# Reading mutations in a minibinder against a Butyricicoccus HMA domain-containing protein

Target sequence: MAIREARFRCTGTPDYGMLREQISMLHGVTAMAIDPQNAGVIVDWEDTQITPLRIELTLNAMGYQKL

Starting minibinder, 94 residues: MSEKDAELMRKAVEKVSKKHGGSPEAAKLLKEIIEAMGKGDDERIEELGHKALKVIEKLSAELRMLHQAIFLYVLLVLEGKISPEEFVKELEAQ

A model of the two together, with the target as the first chain:
Amino acid sequence: MAIREARFRCTGTPDYGMLREQISMLHGVTAMAIDPQNAGVIVDWEDTQITPLRIELTLNAMGYQKL
Amino acid sequence: MSEKDAELMRKAVEKVSKKHGGSPEAAKLLKEIIEAMGKGDDERIEELGHKALKVIEKLSAELRMLHQAIFLYVLLVLEGKISPEEFVKELEAQ
Repeated sequence: MAIREARFRCTGTPDYGMLREQISMLHGVTAMAIDPQNAGVIVDWEDTQITPLRIELTLNAMGYQKL
Repeated sequence: MSEKDAELMRKAVEKVSKKHGGSPEAAKLLKEIIEAMGKGDDERIEELGHKALKVIEKLSAELRMLHQAIFLYVLLVLEGKISPEEFVKELEAQ
């Protein structure tokens, strides 16, 4: 069992409500922190429940890039 | 997943990509990920997956959305959340 973390930043106009809704649908995400001053998001997930690629793809699709 | 299932999935990716004028480079990477899944090559899946994310991100919005959707379904198969048969059915319905 391993908790992993990645940081992301939105290059456009962030929609944090949509982000929270989409992330809440991902089984395996254990925490999310939003830094609205920097358009930043930190996501923690359980590596055995969801792939890192799915985390990255989900965030990329919402306009967030991994830092 | 069997190599036969992987072959059917790769064909479905090619069909949907050509139907919608998709990126040959993105489609090739997604097919290579599927091939690696059929062989159980986890290291290659990860390597190709990160390459696919980079290629897809640079596409126009329409093509980016197309290949992001295909990639999502690939990952759902990898995670065991949908079957290869469900993958093919969904892509061929597009």

The site on this HMA domain-containing protein centres on a helix, where the target's nonpolar Leu53, Leu57 and Ala61 lie beside charged Arg54 and Glu56. A loop carrying Thr51 and neighbouring strands border it. The binder faces this surface with helices 3 and 4.

Every structure and binding outcome here is computed, and none is measured. Each mutant is compared with the parent, meaning the best design so far.

## Mutant 1

Do p.Gln68Arg, p.Phe71Ile and p.Leu75Val make this a weaker binder?

Prediction: No, a stronger one.

All three sit on helix 4. Arg68 keeps glutamine's contacts with target Leu57 and Ala61. Ile71 reaches target Leu53 as well as Leu57, while the shorter Val75 gives up Leu57 but keeps Leu53 and Arg54. Elsewhere, binder Glu46 gains a salt bridge to target Arg4, and binder Glu57 loses its hydrogen bond to target Gln65. Smaller branched side chains may let the helices settle together better, though no single mutation can be credited. This mutant becomes the parent.

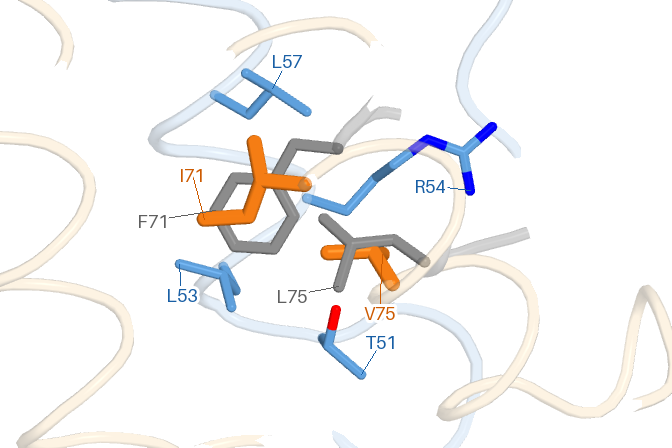
Mutations p.Leu75Val and p.Phe71Ile, with old side chains gray, new ones orange, and target Thr51, Leu53, Arg54 and Leu57 blue. Only one of the repeated predictions is pictured each time, with dashes for its possible hydrogen bonds; the discussion ignores those that don't recur across predictions.

## Mutant 2

What's the binding verdict on p.Gly49Phe with p.Leu53Met?

Prediction: Unfavorable, with much weaker binding.

On the parent's helix 3, Gly49 grazes target Leu53, and the binder's own Leu53 rests against target Leu53, Glu56 and Leu57. The mutant cannot be placed reliably. A ring may not fit where glycine sits, but the methionine could also contribute.

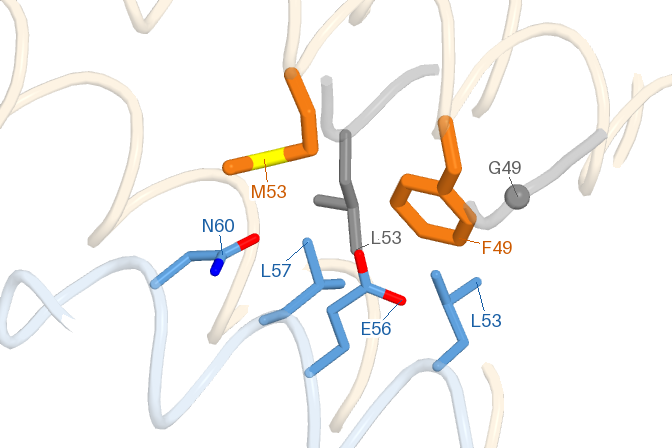
Mutations p.Leu53Met and p.Gly49Phe beside target Leu53, Glu56, Leu57 and Asn60.

## Mutant 3

What's the likely effect of p.Leu76Phe?

Prediction: Likely a loss in binding.

Leucine and phenylalanine both only brush target Arg54 from this helix 4 position, so the contacts do not explain the loss. Leu76 stays.

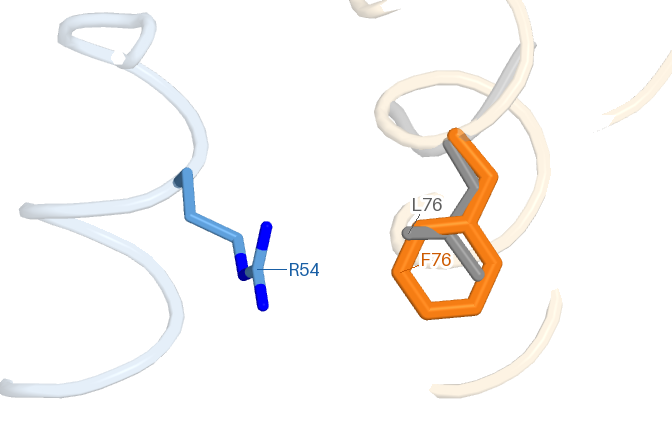
Mutation p.Leu76Phe beside target Arg54.

## Mutant 4

Do p.Glu46Lys and p.Leu78Ser weaken binding?

Prediction: Yes, greatly.

In the parent, Glu46 on helix 3 pairs with target Arg4 and touches Pro52, while Leu78 on helix 4 meets target Thr51. No dependable bound arrangement emerges for the mutant. Lysine may repel the arginine, and serine offers less nonpolar surface, but their effects are not separated here.

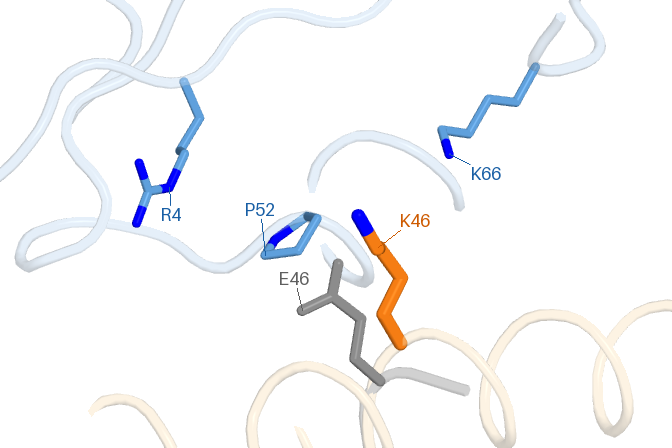
Mutation p.Glu46Lys with target Arg4, Pro52 and Lys66.

## Mutant 5

What's the binding verdict on p.Lys81Glu?

Prediction: Favorable, with stronger binding.

Lys81, in a binder loop, lies just within reach of target Arg54. Glu81 makes no lasting target contact, so the gain plausibly comes from relieving repulsion between two positive charges. The mutation is carried forward.

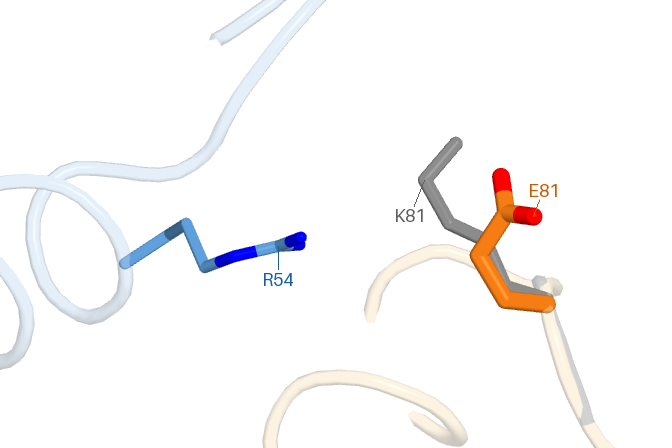
Mutation p.Lys81Glu near target Arg54.

## Mutant 6

What's the likely effect of p.Glu46Ala with p.Leu72Ala?

Prediction: Likely a large loss in binding.

Ala46 loses the salt bridge to target Arg4 and hardly reaches Pro52. On helix 4, Leu72 lies against target Leu57, which Ala72 only skims. Trimming both side chains removes a charge pair and hydrophobic packing, and either may matter.

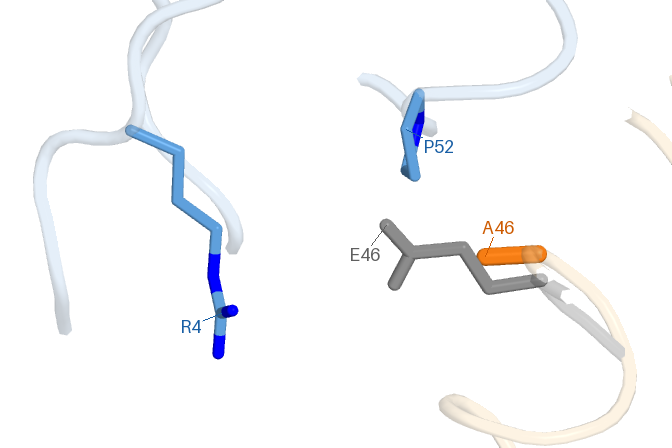
Mutation p.Glu46Ala with target Arg4 and Pro52.

## Mutant 7

Does p.Leu8Lys make this a weaker binder?

Prediction: No, binding is essentially unchanged.

Position 8 is on helix 1, where neither residue steadily touches the target, which probably explains the tolerance. The parent keeps Leu8.

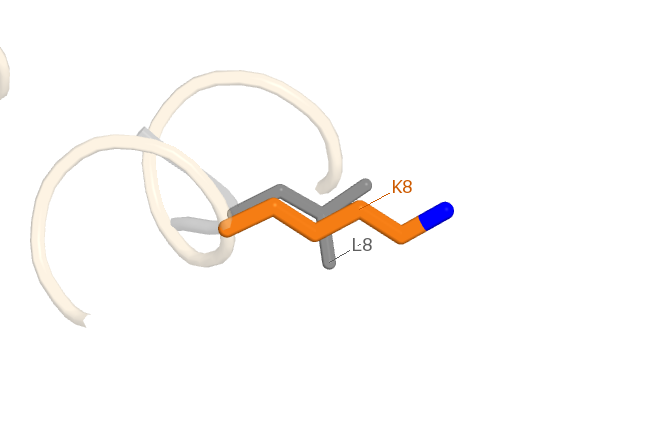
Mutation p.Leu8Lys, with no target residue close enough to draw.

## Mutant 8

What's the binding verdict on p.Gly21Glu with p.Leu66Lys?

Prediction: Favorable, as binding strengthens.

Neither loop position 21 nor helix 4 position 66 holds a target contact, before or after. Binder Glu57 shifts from target Asn60 to Gln65, and binder Leu78 leaves target Thr51, but these changes offer no clear explanation. Both mutations join the parent.

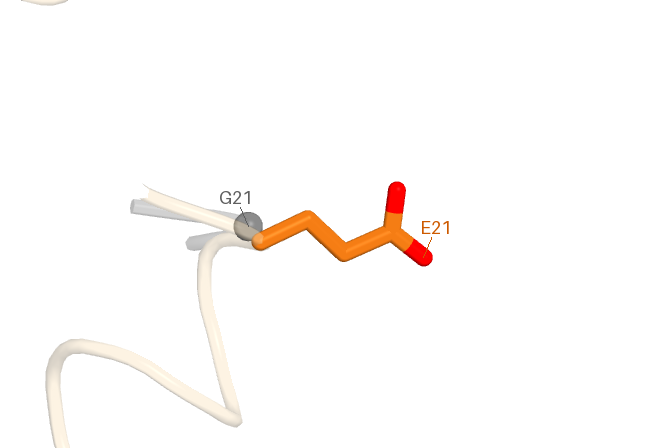
Mutation p.Gly21Glu, with no target residue within drawing range.

## Mutant 9

What's the likely effect of p.Leu59His, p.Leu72Lys and p.Val75Pro?

Prediction: Likely a steep drop in binding.

The parent's loop residue Leu59 has no stable target contact, but Leu72 covers target Leu57, and Val75 meets target Leu53 and Arg54. The mutant's placement is uncertain. Proline may distort helix 4, and lysine brings charge to a nonpolar patch.

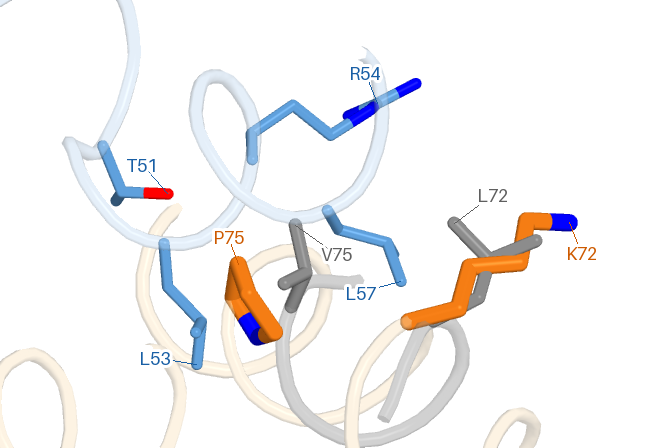
Mutations p.Val75Pro and p.Leu72Lys laid onto the parent's pose, with target Thr51, Leu53, Arg54 and Leu57.

## Mutant 10

Do p.Glu46Trp, p.Leu53Arg and p.Ile71Leu weaken binding?

Prediction: Yes, by a wide margin.

The parent's Glu46 now bridges to both Arg4 and Lys66 of the target, while binder Leu53 and Ile71 each touch target Leu53 and Leu57. The mutant has no convincing docked position. Tryptophan cannot make those salt bridges, and arginine is probably costly to bury among leucines.

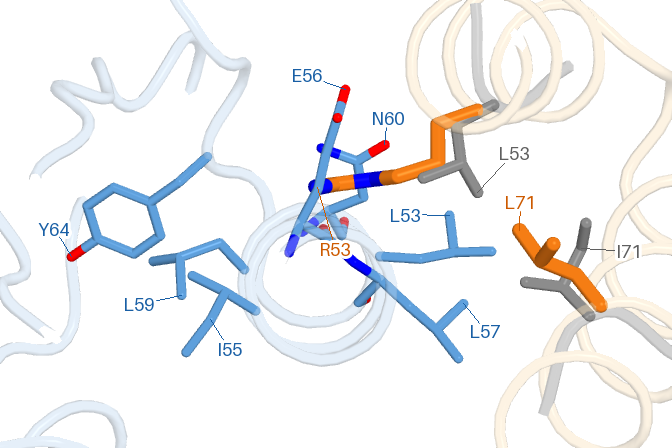
Mutations p.Leu53Arg and p.Ile71Leu laid onto the parent's pose, with target residues including Leu53, Glu56, Leu57 and Asn60.

## Mutant 11

What's the binding verdict on p.Glu46Asp, p.Arg68Tyr and p.Ile71Met?

Prediction: Unfavorable, with far weaker binding.

Asp46 keeps the negative charge but loses both salt bridges, perhaps because it is one carbon shorter. Tyr68 lies against target Leu57, Asn60 and Ala61 but lacks arginine's hydrogen bond to the Asn60 backbone. Met71 retains target Leu57 and loses Leu53. Any of these losses could contribute.

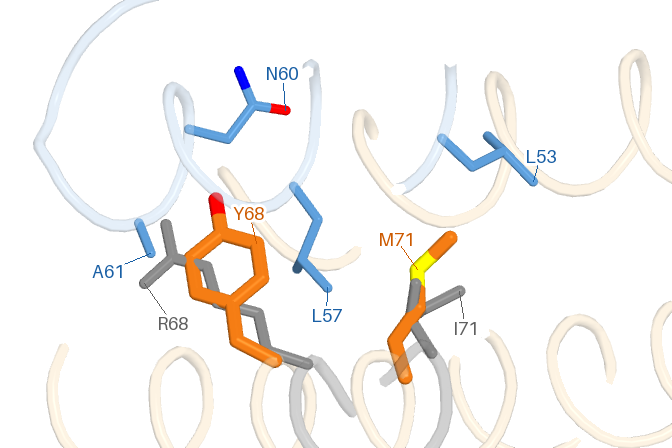
Mutations p.Arg68Tyr and p.Ile71Met with target Leu53, Leu57, Asn60 and Ala61.

## Mutant 12

What's the likely effect of p.Glu46Ile with p.Val75Glu?

Prediction: Likely a severe loss in binding.

With no trustworthy pose, only the parent's contacts offer clues. Isoleucine cannot replace Glu46's pairing with target Arg4 and Lys66. Replacing Val75 with glutamate might attract target Arg54, but would also put charge against nonpolar target Leu53.

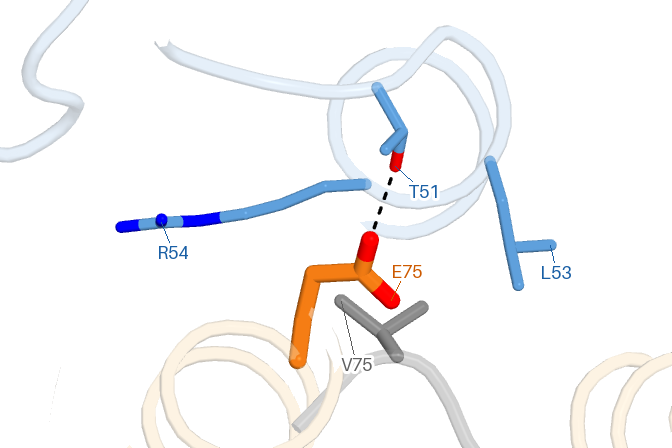
Mutation p.Val75Glu with target Thr51, Leu53 and Arg54.

## Mutant 13

Do p.Arg68Lys and p.Glu79Lys make this a weaker binder?

Prediction: Yes, much weaker.

On helix 4, the parent's Glu79 hydrogen-bonds to the side chain and backbone of target Thr51 and pairs with Arg54. Binder Arg68 contacts target Leu57, Asn60 and Ala61. The mutant's binding position is unresolved. Lys79 cannot accept hydrogen bonds through its charged side chain and may repel Arg54, although the milder change at 68 could also cost something.

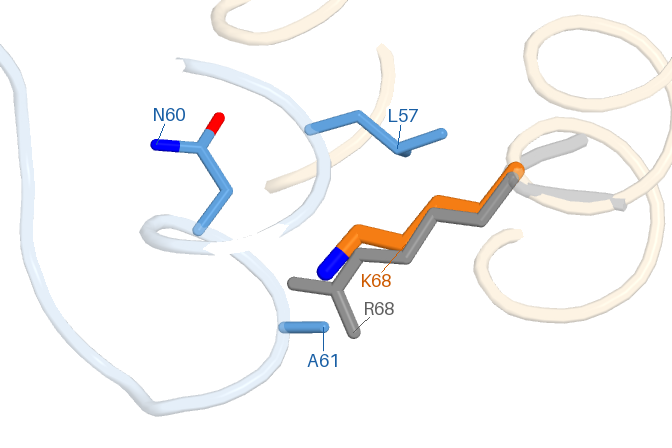
Mutation p.Arg68Lys laid onto the parent's pose, with target Leu57, Asn60 and Ala61.

## Mutant 14

What's the binding verdict on p.Glu46Lys alone?

Prediction: Unfavorable, with sharply weaker binding.

Lys46 still touches target Pro52 and finds a salt bridge to target Asp47, but the bridges to Arg4 and Lys66 disappear. This mutant isolates position 46 and suggests that the new charge pair is a poor substitute for the old ones.

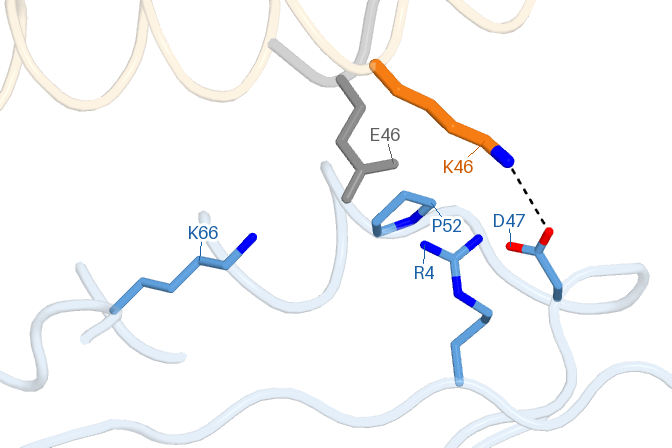
Mutation p.Glu46Lys with target Arg4, Asp47, Pro52 and Lys66.

## Mutant 15

What's the likely effect of p.Glu46Asp, p.Ile71Leu and p.Leu72Lys?

Prediction: Likely a major loss in binding.

Asp46 again forms neither salt bridge, only grazing target Arg4 and Pro52. Leu71 keeps both target leucines and Lys72 still meets target Leu57, while binder Arg68 loses its hydrogen bond to target Asn60. Aspartate's short reach is a plausible cause, as is charge beside Leu57.

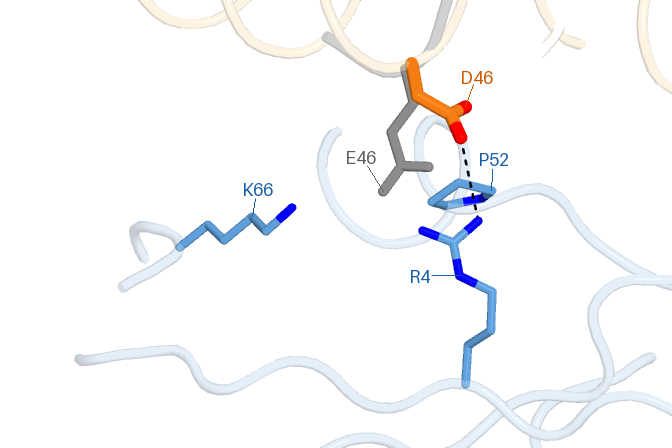
Mutation p.Glu46Asp with target Arg4, Pro52 and Lys66.

## Mutant 16

Do p.Lys28Glu and p.Glu85Lys weaken binding?

Prediction: No, it stays about the same.

These positions, on helices 2 and 5, make no persistent target contact with either charge, which may be why the reversals matter little. Neither is kept.

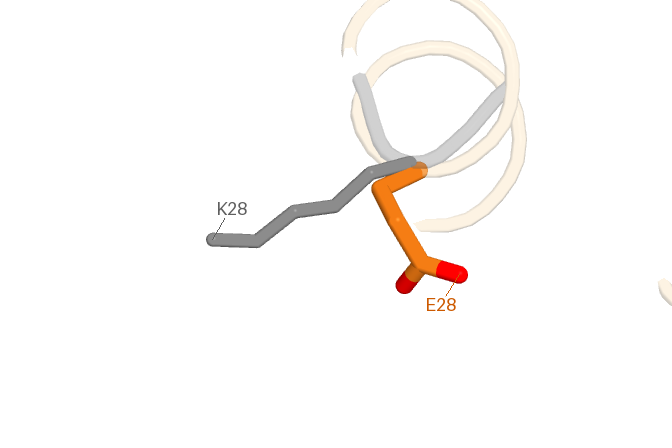
Mutation p.Lys28Glu, with no target residue near enough to show.

## What this target wants

The best design is mutant 8, which carries p.Gly21Glu, p.Leu66Lys, p.Gln68Arg, p.Phe71Ile, p.Leu75Val and p.Lys81Glu. Its interface is confidently modelled, and its predicted binding is far stronger than that of the starting design.

Final sequence: MSEKDAELMRKAVEKVSKKHEGSPEAAKLLKEIIEAMGKGDDERIEELGHKALKVIEKLSAELRMKHRAIILYVVLVLEGEISPEEFVKELEAQ

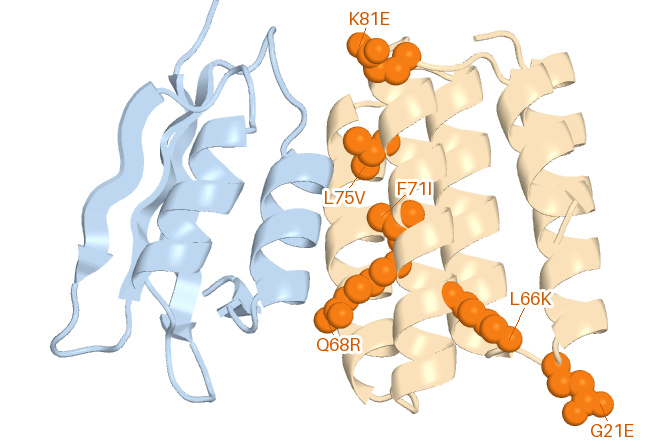
The final complex, with the target pale blue, the binder pale orange and side chains that differ from the start as orange spheres.

The predictions favor a nonpolar centre, with binder Leu53, Ile71, Leu72 and Val75 covering target Leu53 and Leu57. Glutamates flank it: binder Glu46 reaches target Arg4 and Lys66, and binder Glu79 engages target Thr51 and Arg54. Binder His50 and Arg68 add hydrogen bonds to target Glu56 and the Asn60 backbone, respectively.

Single mutations give the clearest advice, favoring glutamate over lysine at binder positions 46 and 81, and leucine over phenylalanine at 76. Less certainly, because the changes come in combination, the predictions also favor avoiding a shorter or uncharged residue at 46, bulk at 49, positive charge at 79, and charge or proline in the nonpolar centre.